# Building a minibinder against the ATP synthase epsilon chain, edit by edit

The residue that gives this site its character is an arginine on one of the target's strands, with a phenylalanine close by and a scatter of acidic side chains further along. The target is the epsilon chain of ATP synthase from Planctomycetia, part of the rotating central stalk of the enzyme. The binder is a small helical protein of 72 residues. Everything below, structures and outcomes alike, was computed by a model and never measured, so read each effect as likely but unverified.

Target sequence: MAGISCIVVTPEDTILDEKADFVVVPLFDGELGIGANHSPMIGRLGYGELRLRTGGNVQRFYVDGGFVEVLGDTITVLTNQAVLTTEVDLEESRSQLAEANKLPIATAEQLEIRERRISQARGKIRLADRG

Starting binder: MTTNELDMNLLKSFIKVFPDAKDLVKKIDDAIDFIKENPNDKKKIGKKIRKVMKDIEKEFDKEGSYTYPLPQ

Backbone model:
Amino acid sequence: MAGISCIVVTPEDTILDEKADFVVVPLFDGELGIGANHSPMIGRLGYGELRLRTGGNVQRFYVDGGFVEVLGDTITVLTNQAVLTTEVDLEESRSQLAEANKLPIATAEQLEIRERRISQARGKIRLADRG
Amino acid sequence: MTTNELDMNLLKSFIKVFPDAKDLVKKIDDAIDFIKENPNDKKKIGKKIRKVMKDIEKEFDKEGSYTYPLPQ
Repeated sequence: MAGISCIVVTPEDTILDEKADFVVVPLFDGELGIGANHSPMIGRLGYGELRLRTGGNVQRFYVDGGFVEVLGDTITVLTNQAVLTTEVDLEESRSQLAEANKLPIATAEQLEIRERRISQARGKIRLADRG
Repeated sequence: MTTNELDMNLLKSFIKVFPDAKDLVKKIDDAIDFIKENPNDKKKIGKKIRKVMKDIEKEFDKEGSYTYPLPQ
């Protein structure tokens, strides 16, 4: 029984284009579970875990912000990066946080870049650390 | 009616119709179609996806909400 179609793309690649029974996306303000017949919507993603369940299998991805569209039986995710959670390196993510904390804040643009980088690094640390 | 004007105006301010939602849906659809029709044109795919994401972000920045319903 096909449930929903989930397409995950980045500017660099199509990361996922599969059928799923259930998808959880990390909205900017909390997780959203999406099953068949979910109401149409578009939402802003945070920096966290996308989960895709197909039968007894669950795939888990870190997604790097972006947007989700739910329309009909199709979920479309546009994100800057999507990688398997098992491929997220905790030490590298902690280094990214340290480097982001050094970024300048003299302009609104610089502050926005710094805040984004901090959020990205913290999202990866949460997934890699689990604890 | 005695239970009139429960905060209907406040409720309406939380239930926003996403302006230009039809245009954004079309842009997403066009980008996905472009990927399927031109899977090896990584440079143009990248430009299209970045542009669509920027357009969506601009609309979200105007409204201040993180989710918007789409027309059924």

That arginine is the target's R44. In the starting design, the binder's E57 and D61 both formed salt bridges with it, while F60 and Y66 lay against it. Elsewhere, the binder's K42 paired with the target's D13, and the binder's C-terminal strand ran along the target's P40, M41 and I42. Each mutant below is compared with the working design, meaning the best one so far.

## Helix 3 and the arginine

Introducing I28K, E57L and Y66H into the binder was predicted to keep its affinity for the target about the same, so the working design stayed as it was. I28, on helix 2, had rested against the target's E69 and T76, and K28 found no lasting partner. On helix 3, E57 lost its salt bridge with the target's R44 and its contact with F67; L57 merely lay against R44. In the C-terminal loop, H66 kept the backbone pairing with R44 and the contacts with F28 and D29, but no longer covered the arginine's side chain. The binder also shifted, giving its T3 new contacts with the target's V9, P11 and D13, which may have offset the losses.

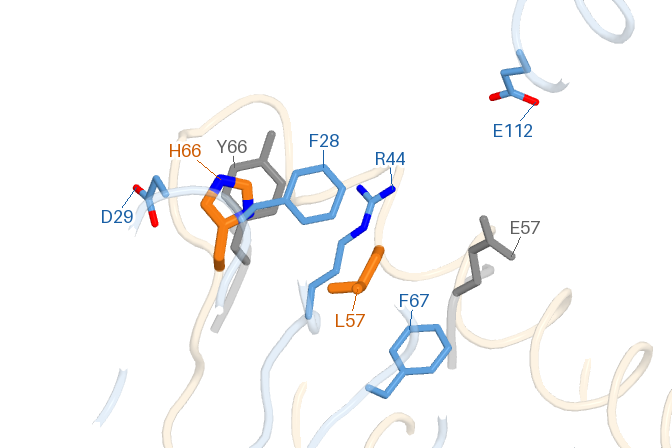
Close-up of Y66H and E57L near the target's F28, D29, R44, F67 and E112, with the old side chains in gray, the new ones in orange and the target's residues in blue. Only one of the repeated predictions is pictured each time, with dashes for its possible hydrogen bonds; the text goes by what most predictions agree on, which may be fewer bonds.

R50E and E57D on the target: probable impairment, and neither was kept. Both positions are on helix 3. E50 still touched the target's P11, as R50 had. D57 kept the salt bridge with R44 and the contact with F67, and its backbone added a hydrogen bond to R44. The contacts therefore don't explain the drop. One possible reason is charge, since E50 put a negative side chain near the target's acidic E12 and D13.

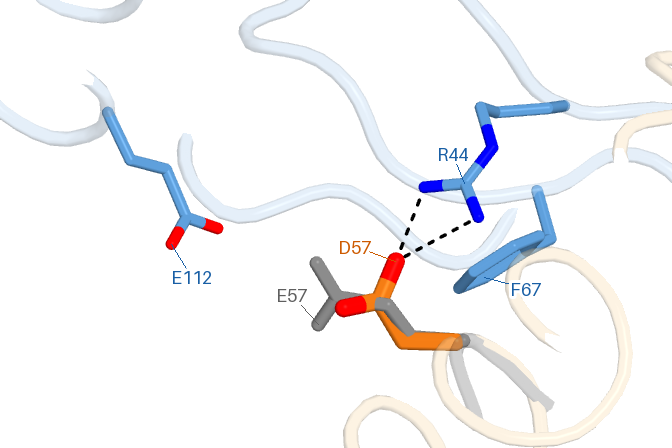
Close-up of E57D, with the target's R44, F67 and E112.

Under I49V, R50K and L70W, the interface with the target was expected to become weaker, and the working design was unchanged. On helix 3, V49 and K50 both still met the target's P11, with V49 reaching T10 too. In the C-terminal loop, L70 had paired with P40 through its backbone and covered P40, M41 and I42. W70 lost all of that and touched only S39. The indole was probably too bulky for the space leucine had filled, though the three edits were not separated.

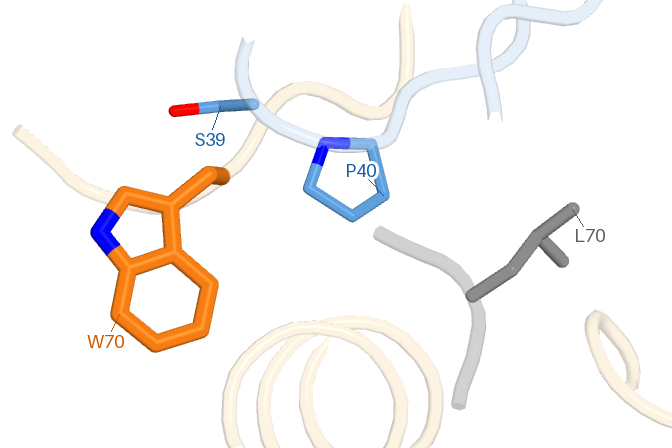
Close-up of L70W, with the old binder laid onto the new pose and the target's S39 and P40 drawn.

## The C-terminal strand

Introducing K47L and P69F into the binder was predicted to leave its affinity for the target about where it was, and neither edit was carried forward. K47, on helix 3, had no lasting contact before or after. P69, on the C-terminal strand, had only grazed the target's P40 and M41, and F69 did little more, brushing S39 as well. Side chains with so little contact probably had little to win or lose.

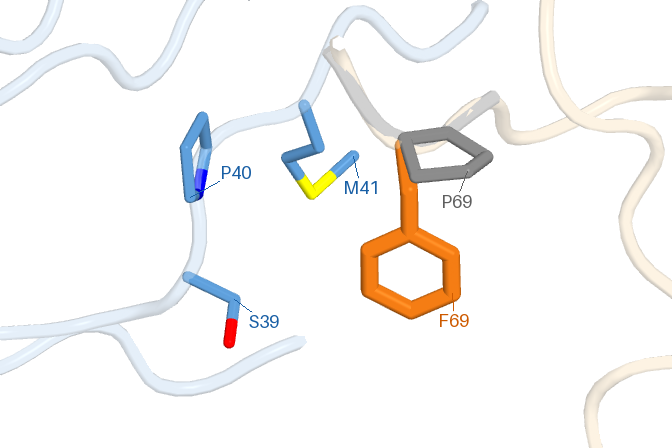
Close-up of P69F, with the target's S39, P40 and M41.

Y68F and L70V on the target: a probable wash, so the working design stood. Y68 held the target's I42 through its backbone, and F68 did the same. V70 kept every contact L70 had made: the backbone pairing with P40 and the packing over P40, M41 and I42. Both replacements were nonpolar, which likely suited this stretch well enough.

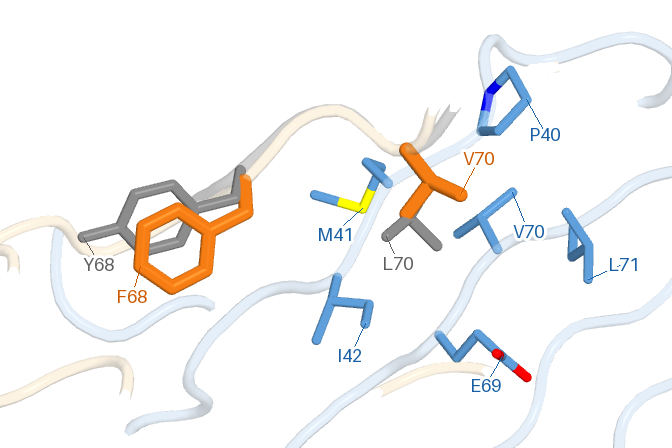
Close-up of L70V and Y68F, with the target's P40, M41, I42, E69, V70 and L71.

## Helix 1 against the acidic strands

Under L6R and F34L, the interface with the target was expected to become stronger, and both edits were carried into the working design. L6, on helix 1, had made no lasting contact. R6 lay against the target's I7, hydrogen-bonded to T14 and formed a salt bridge with D17. F34, on helix 2, touched nothing steadily, and neither did L34. The binder shifted, so that its T3 gained D13 and T14 and its L10 gained E69, while I28 let go of E69 and T76. The new positive charge facing D17 is a plausible source of the gain, although F34L was not tested apart from it.

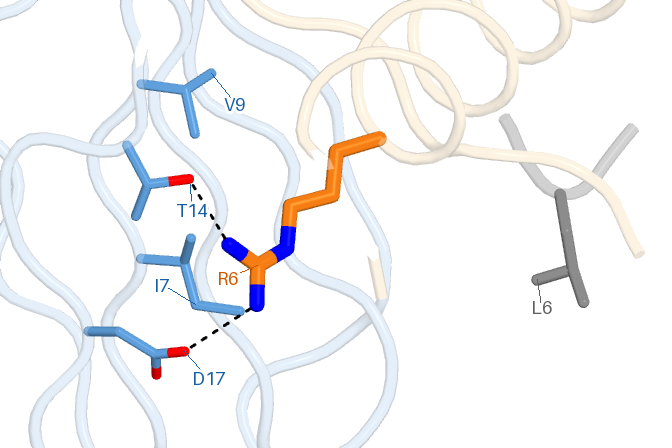
Close-up of L6R, with the old binder laid onto the new pose and the target's I7, V9, T14 and D17 drawn.

Introducing L10M, T67R and Y68F into the binder was predicted to lower its affinity for the target, and none was kept. On helix 1, L10 had covered the target's E69 and L78; M10 held neither. On the C-terminal strand, T67 had touched L27 and M41, while R67 kept M41 and gained a salt bridge with D29. F68 preserved the backbone pairing with I42. The binder shifted again, and T3 lost D13 and T14 while R6 lost I7. The added salt bridge probably did not repay that loosening of helix 1.

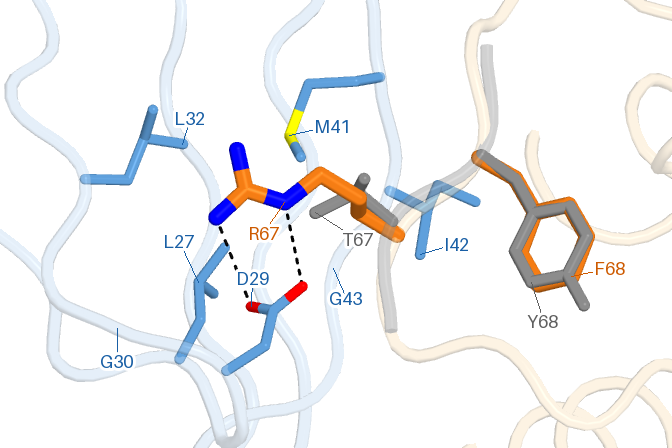
Close-up of T67R and Y68F, with the target's L27, D29, G30, L32, M41, I42 and G43.

D7R, L10T and F60T on the target: probable impairment, with no change to the working design. On helix 1, D7 had touched only P11, whereas R7 hydrogen-bonded to the backbone of T10, P11, E12 and D13. T10 kept L78 but lost E69. On helix 3, F60 had covered G43, R44 and F67; T60 kept just a hydrogen bond to R44, and the neighboring E57 lost its salt bridge there. Giving up the large aromatic side chain may have cost more than R7 brought in.

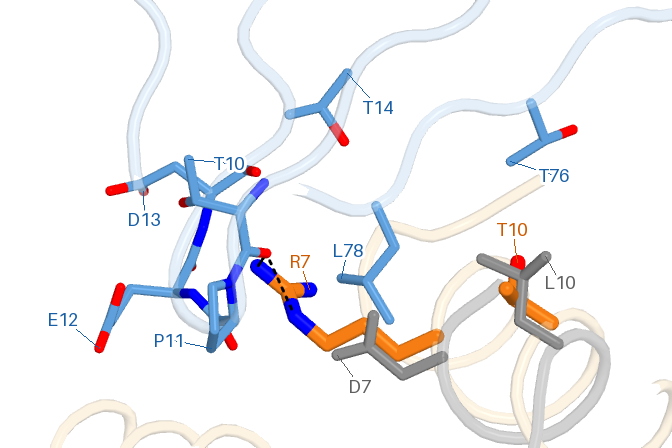
Close-up of D7R and L10T, with the target's T10, P11, E12, D13, T14, T76 and L78.

Under T3N and L10M, the interface with the target was expected to become weaker, and both were dropped. T3, near the start of helix 1, had touched the target's E12 and D13 and hydrogen-bonded to T14. N3 did none of this, and M10 again lost E69 and L78. As the binder shifted, R6 lost I7 and its salt bridge with D17, and S13 lost its hydrogen bond to E69. Losing the charge pairing at D17 likely hurt, but either edit could have prompted the shift.

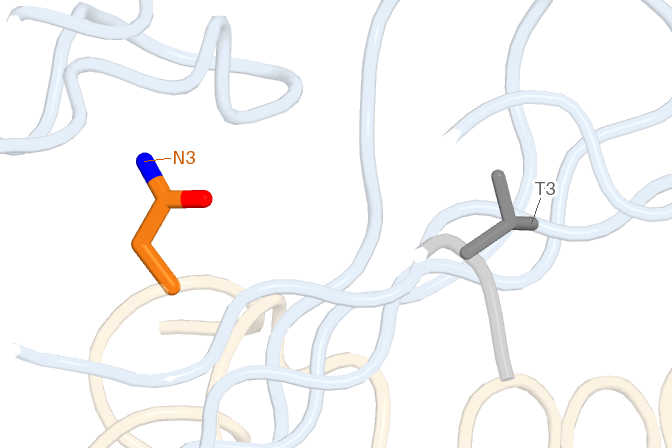
Close-up of T3N, with the old binder laid onto the new pose and no target residue close enough to be drawn.

Introducing T3N and K54L into the binder was predicted to keep its affinity for the target roughly level, so neither was adopted. This time N3 held its hydrogen bond to the target's T14, though it lost E12 and D13. K54, on helix 3, had only skimmed R116, and L54 did likewise. Asparagine is polar like threonine, which probably let it stand in here.

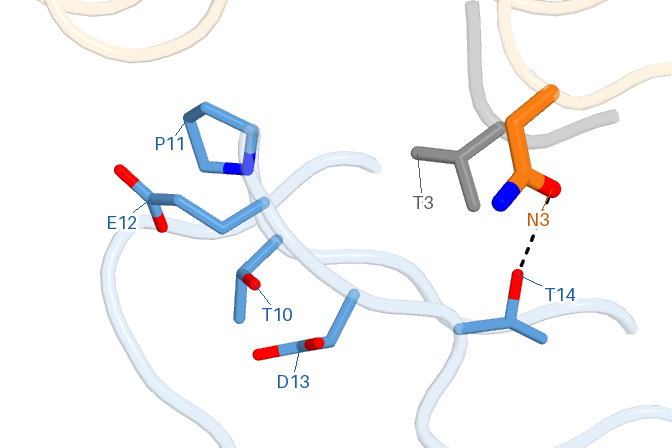
Close-up of T3N, with the target's T10, P11, E12, D13 and T14.

L10T, K58R and D61G on the target: probable impairment, and the working design held. T10 kept L78 but not E69. On helix 3, K58 had scarcely met the target's E112, and R58 formed a salt bridge with it. G61, however, had no side chain to replace D61's salt bridge with R44, and E57 lost its own as well. Leaving R44 without an acidic partner probably outweighed the new pairing at E112.

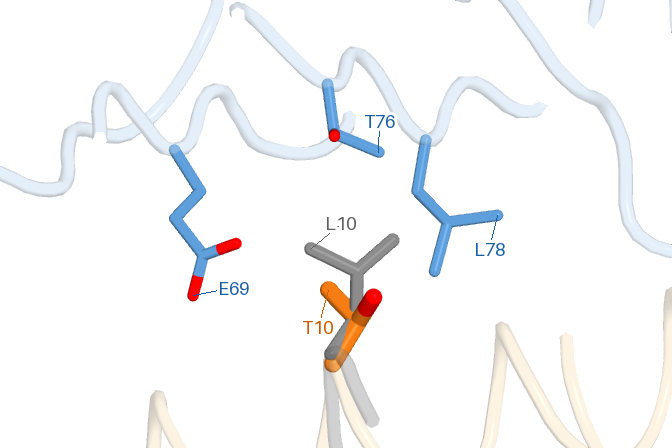
Close-up of L10T, with the target's E69, T76 and L78.

Under T3N and Y68F, the interface with the target was expected to become weaker, and neither edit was kept. N3 lost T3's contacts with E12, D13 and T14, while F68 kept its backbone pairing with I42. The binder shifted, R6 came away from I7 and D17, and L10 left E69. The lost charge pairing at D17 may account for the drop, but the contacts do not show why N3 held T14 in one mutant and not in this one.

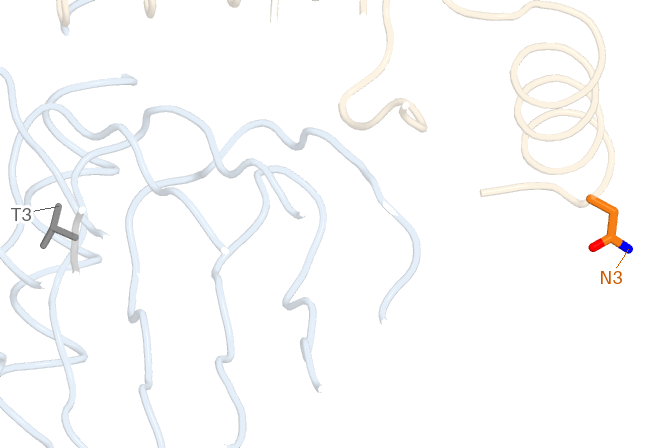
Close-up of T3N, with the old binder laid onto the new pose and no target residue close enough to be drawn.

Introducing R6K and I49V into the binder was predicted to lower its affinity for the target by a wide margin, and both were rejected. K6 lost everything R6 had: I7, the hydrogen bond to T14 and the salt bridge with D17. V49 still touched P11. With the binder shifted, T3 and L10 also lost their holds on D13, T14 and E69. Lysine carries the same charge, so charge alone was apparently not enough at this position.

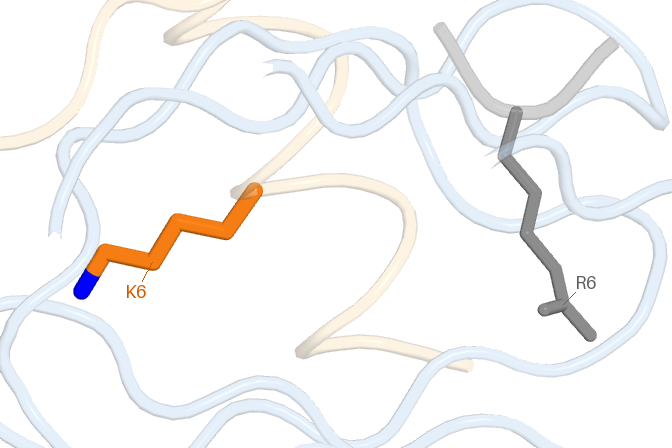
Close-up of R6K, with the old binder laid onto the new pose and no target residue close enough to be drawn.

## Aromatic cover and the strand faces

F60V and Y66Q on the target: probable impairment, leaving the working design as it was. V60 touched only R44, losing G43 and F67. Y66 had lain against F28, D29 and R44; Q66 swapped this for hydrogen bonds to D29 and the backbone of F28, keeping its contact with F28 and its backbone pairing with R44. Two smaller, non-aromatic side chains probably covered the arginine less well.

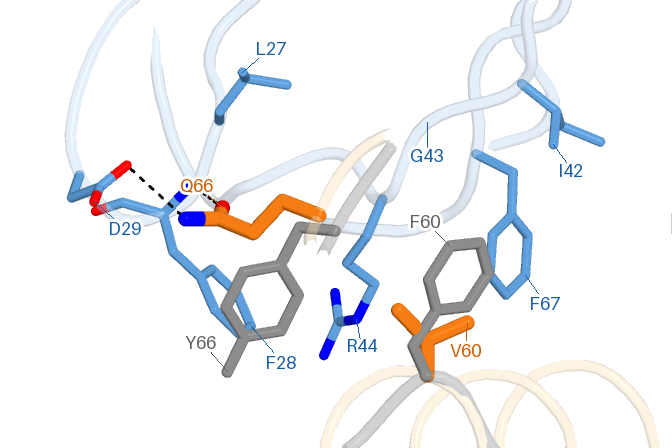
Close-up of Y66Q and F60V, with the target's L27, F28, D29, I42, G43, R44 and F67.

Under S13G, K42L and I56V, the interface with the target was expected to become much weaker, and none was carried forward. On helix 1, G13 lost S13's hydrogen bond to E69. On helix 3, K42 had formed a salt bridge with D13 and touched E12; L42 stayed beside both acids without the charge to pair with either. V56 kept I56's contact with F67. T3 also lost D13 and T14. The missing positive charge is a likely contributor, not an isolated cause.

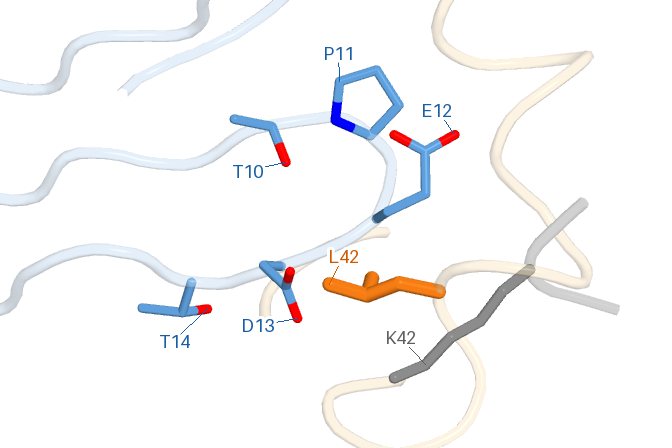
Close-up of K42L, with the target's T10, P11, E12, D13 and T14.

Introducing L10F, I56R and Y68I into the binder was predicted to lower its affinity for the target sharply, so the working design stayed put. F10 actually touched more of the target than L10 had, adding F67, V68 and T76 to E69 and L78. R56 still met F67, and I68 kept the backbone pairing with I42. The contacts alone don't explain so large a drop; a charged side chain against F67 is one possible reason.

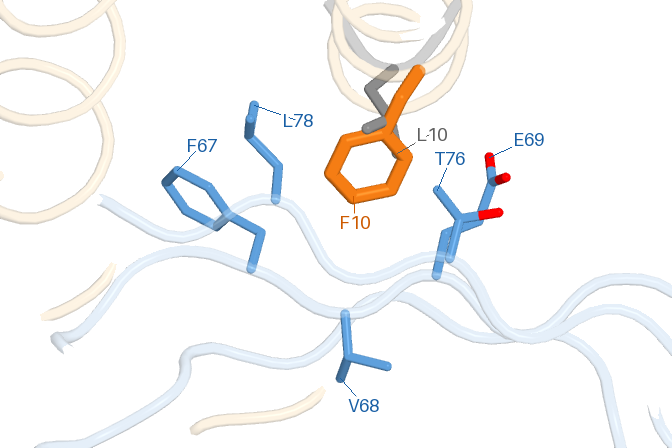
Close-up of L10F, with the target's F67, V68, E69, T76 and L78.

D7I, L10M and K54L on the target: probable improvement, and all three joined the working design. On helix 1, the binder's I7 touched P11 just as D7 had. M10 kept E69 and L78 this time and added T76. L54 still only skimmed R116. A nonpolar side chain probably suits the proline better than an acid does, but the gain cannot be assigned to any one edit.

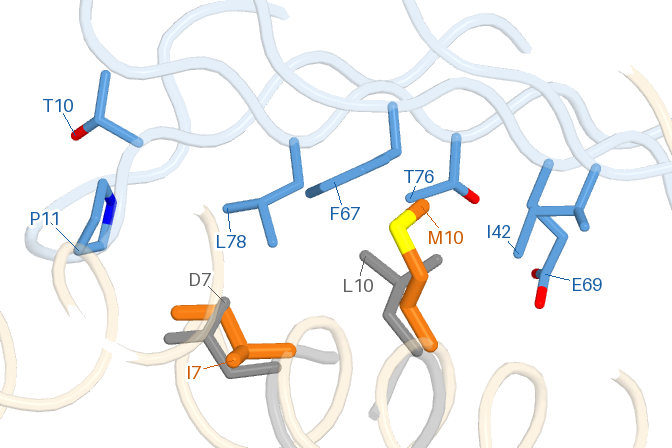
Close-up of L10M and D7I, with the target's T10, P11, I42, F67, E69, T76 and L78.

Under M10N, V17A and L70I, the interface with the target was expected to become far weaker, and all three were discarded. N10 gained a hydrogen bond to E69 but lost T76 and L78. V17, on helix 1, had just reached I42, and A17 did not. I70 kept P40 and M41 but lost I42 and E69. T3 also lost D13 and T14. A polar side chain was probably a poor match for L78, though the other edits may share the blame.

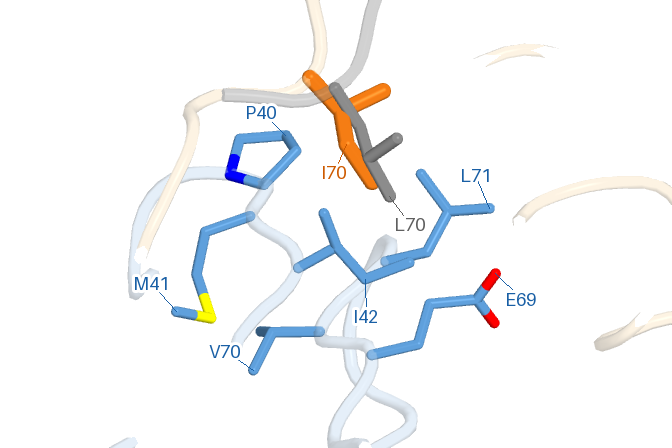
Close-up of L70I, with the target's P40, M41, I42, E69, V70 and L71.

Introducing F14L and I49V into the binder was predicted to keep its affinity for the target about the same, so neither was taken up. On helix 1, L14 covered I42 and F67 as F14 had, and V49 stayed on P11. Leucine is nonpolar too, which was probably enough here.

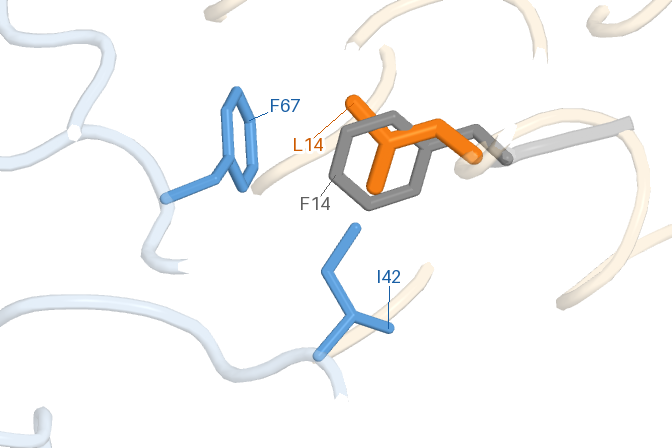
Close-up of F14L, with the target's I42 and F67.

## The final design

The best design overall was the starting binder with L6R, F34L, D7I, L10M and K54L, and it was predicted to bind far better than the start.

Final binder: MTTNERIMNMLKSFIKVFPDAKDLVKKIDDAIDLIKENPNDKKKIGKKIRKVMLDIEKEFDKEGSYTYPLPQ

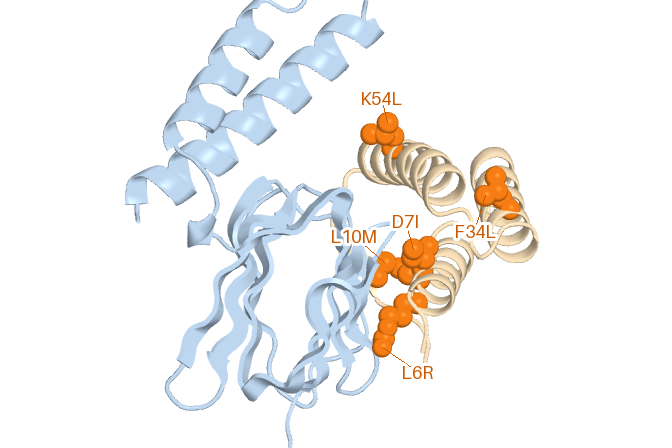
The whole final complex, with the target in pale blue, the binder in pale orange and the side chains that differ from the start as orange spheres.

## What this target wants from a binder

The predictions favor acids and an aromatic around the target's R44: E57 and D61 for charge, F60 for cover. Both smaller replacements at 60 came in weaker mutants, always with other edits. E57 is less clear, since E57L came through level in company.

Along the acidic strands they favor positive charge: K42 at D13, and arginine at position 6 for D17, where lysine lost the contact. R50, which meets E12 in the final design, fits the same pattern. T3 helps at T14, and asparagine replaced it only unreliably.

Position 10 seems to want a flexible nonpolar side chain over E69, T76 and L78. Methionine was in the final design but also in weaker mutants that lost those contacts, while threonine, asparagine and phenylalanine appeared only in weaker ones. Nonpolar residues also look suitable at 7 and 49 on P11, at 14 on I42 and F67, and at 56 on F67. At 70, leucine or valine looks safer than tryptophan or isoleucine.

The things to avoid, as far as these mixed mutants can show, are acids facing E12 and D13, lost charge beside R44 or D17, and bulk at P40. A new contact is no guarantee either: several weaker mutants gained hydrogen bonds or salt bridges while losing their hold elsewhere.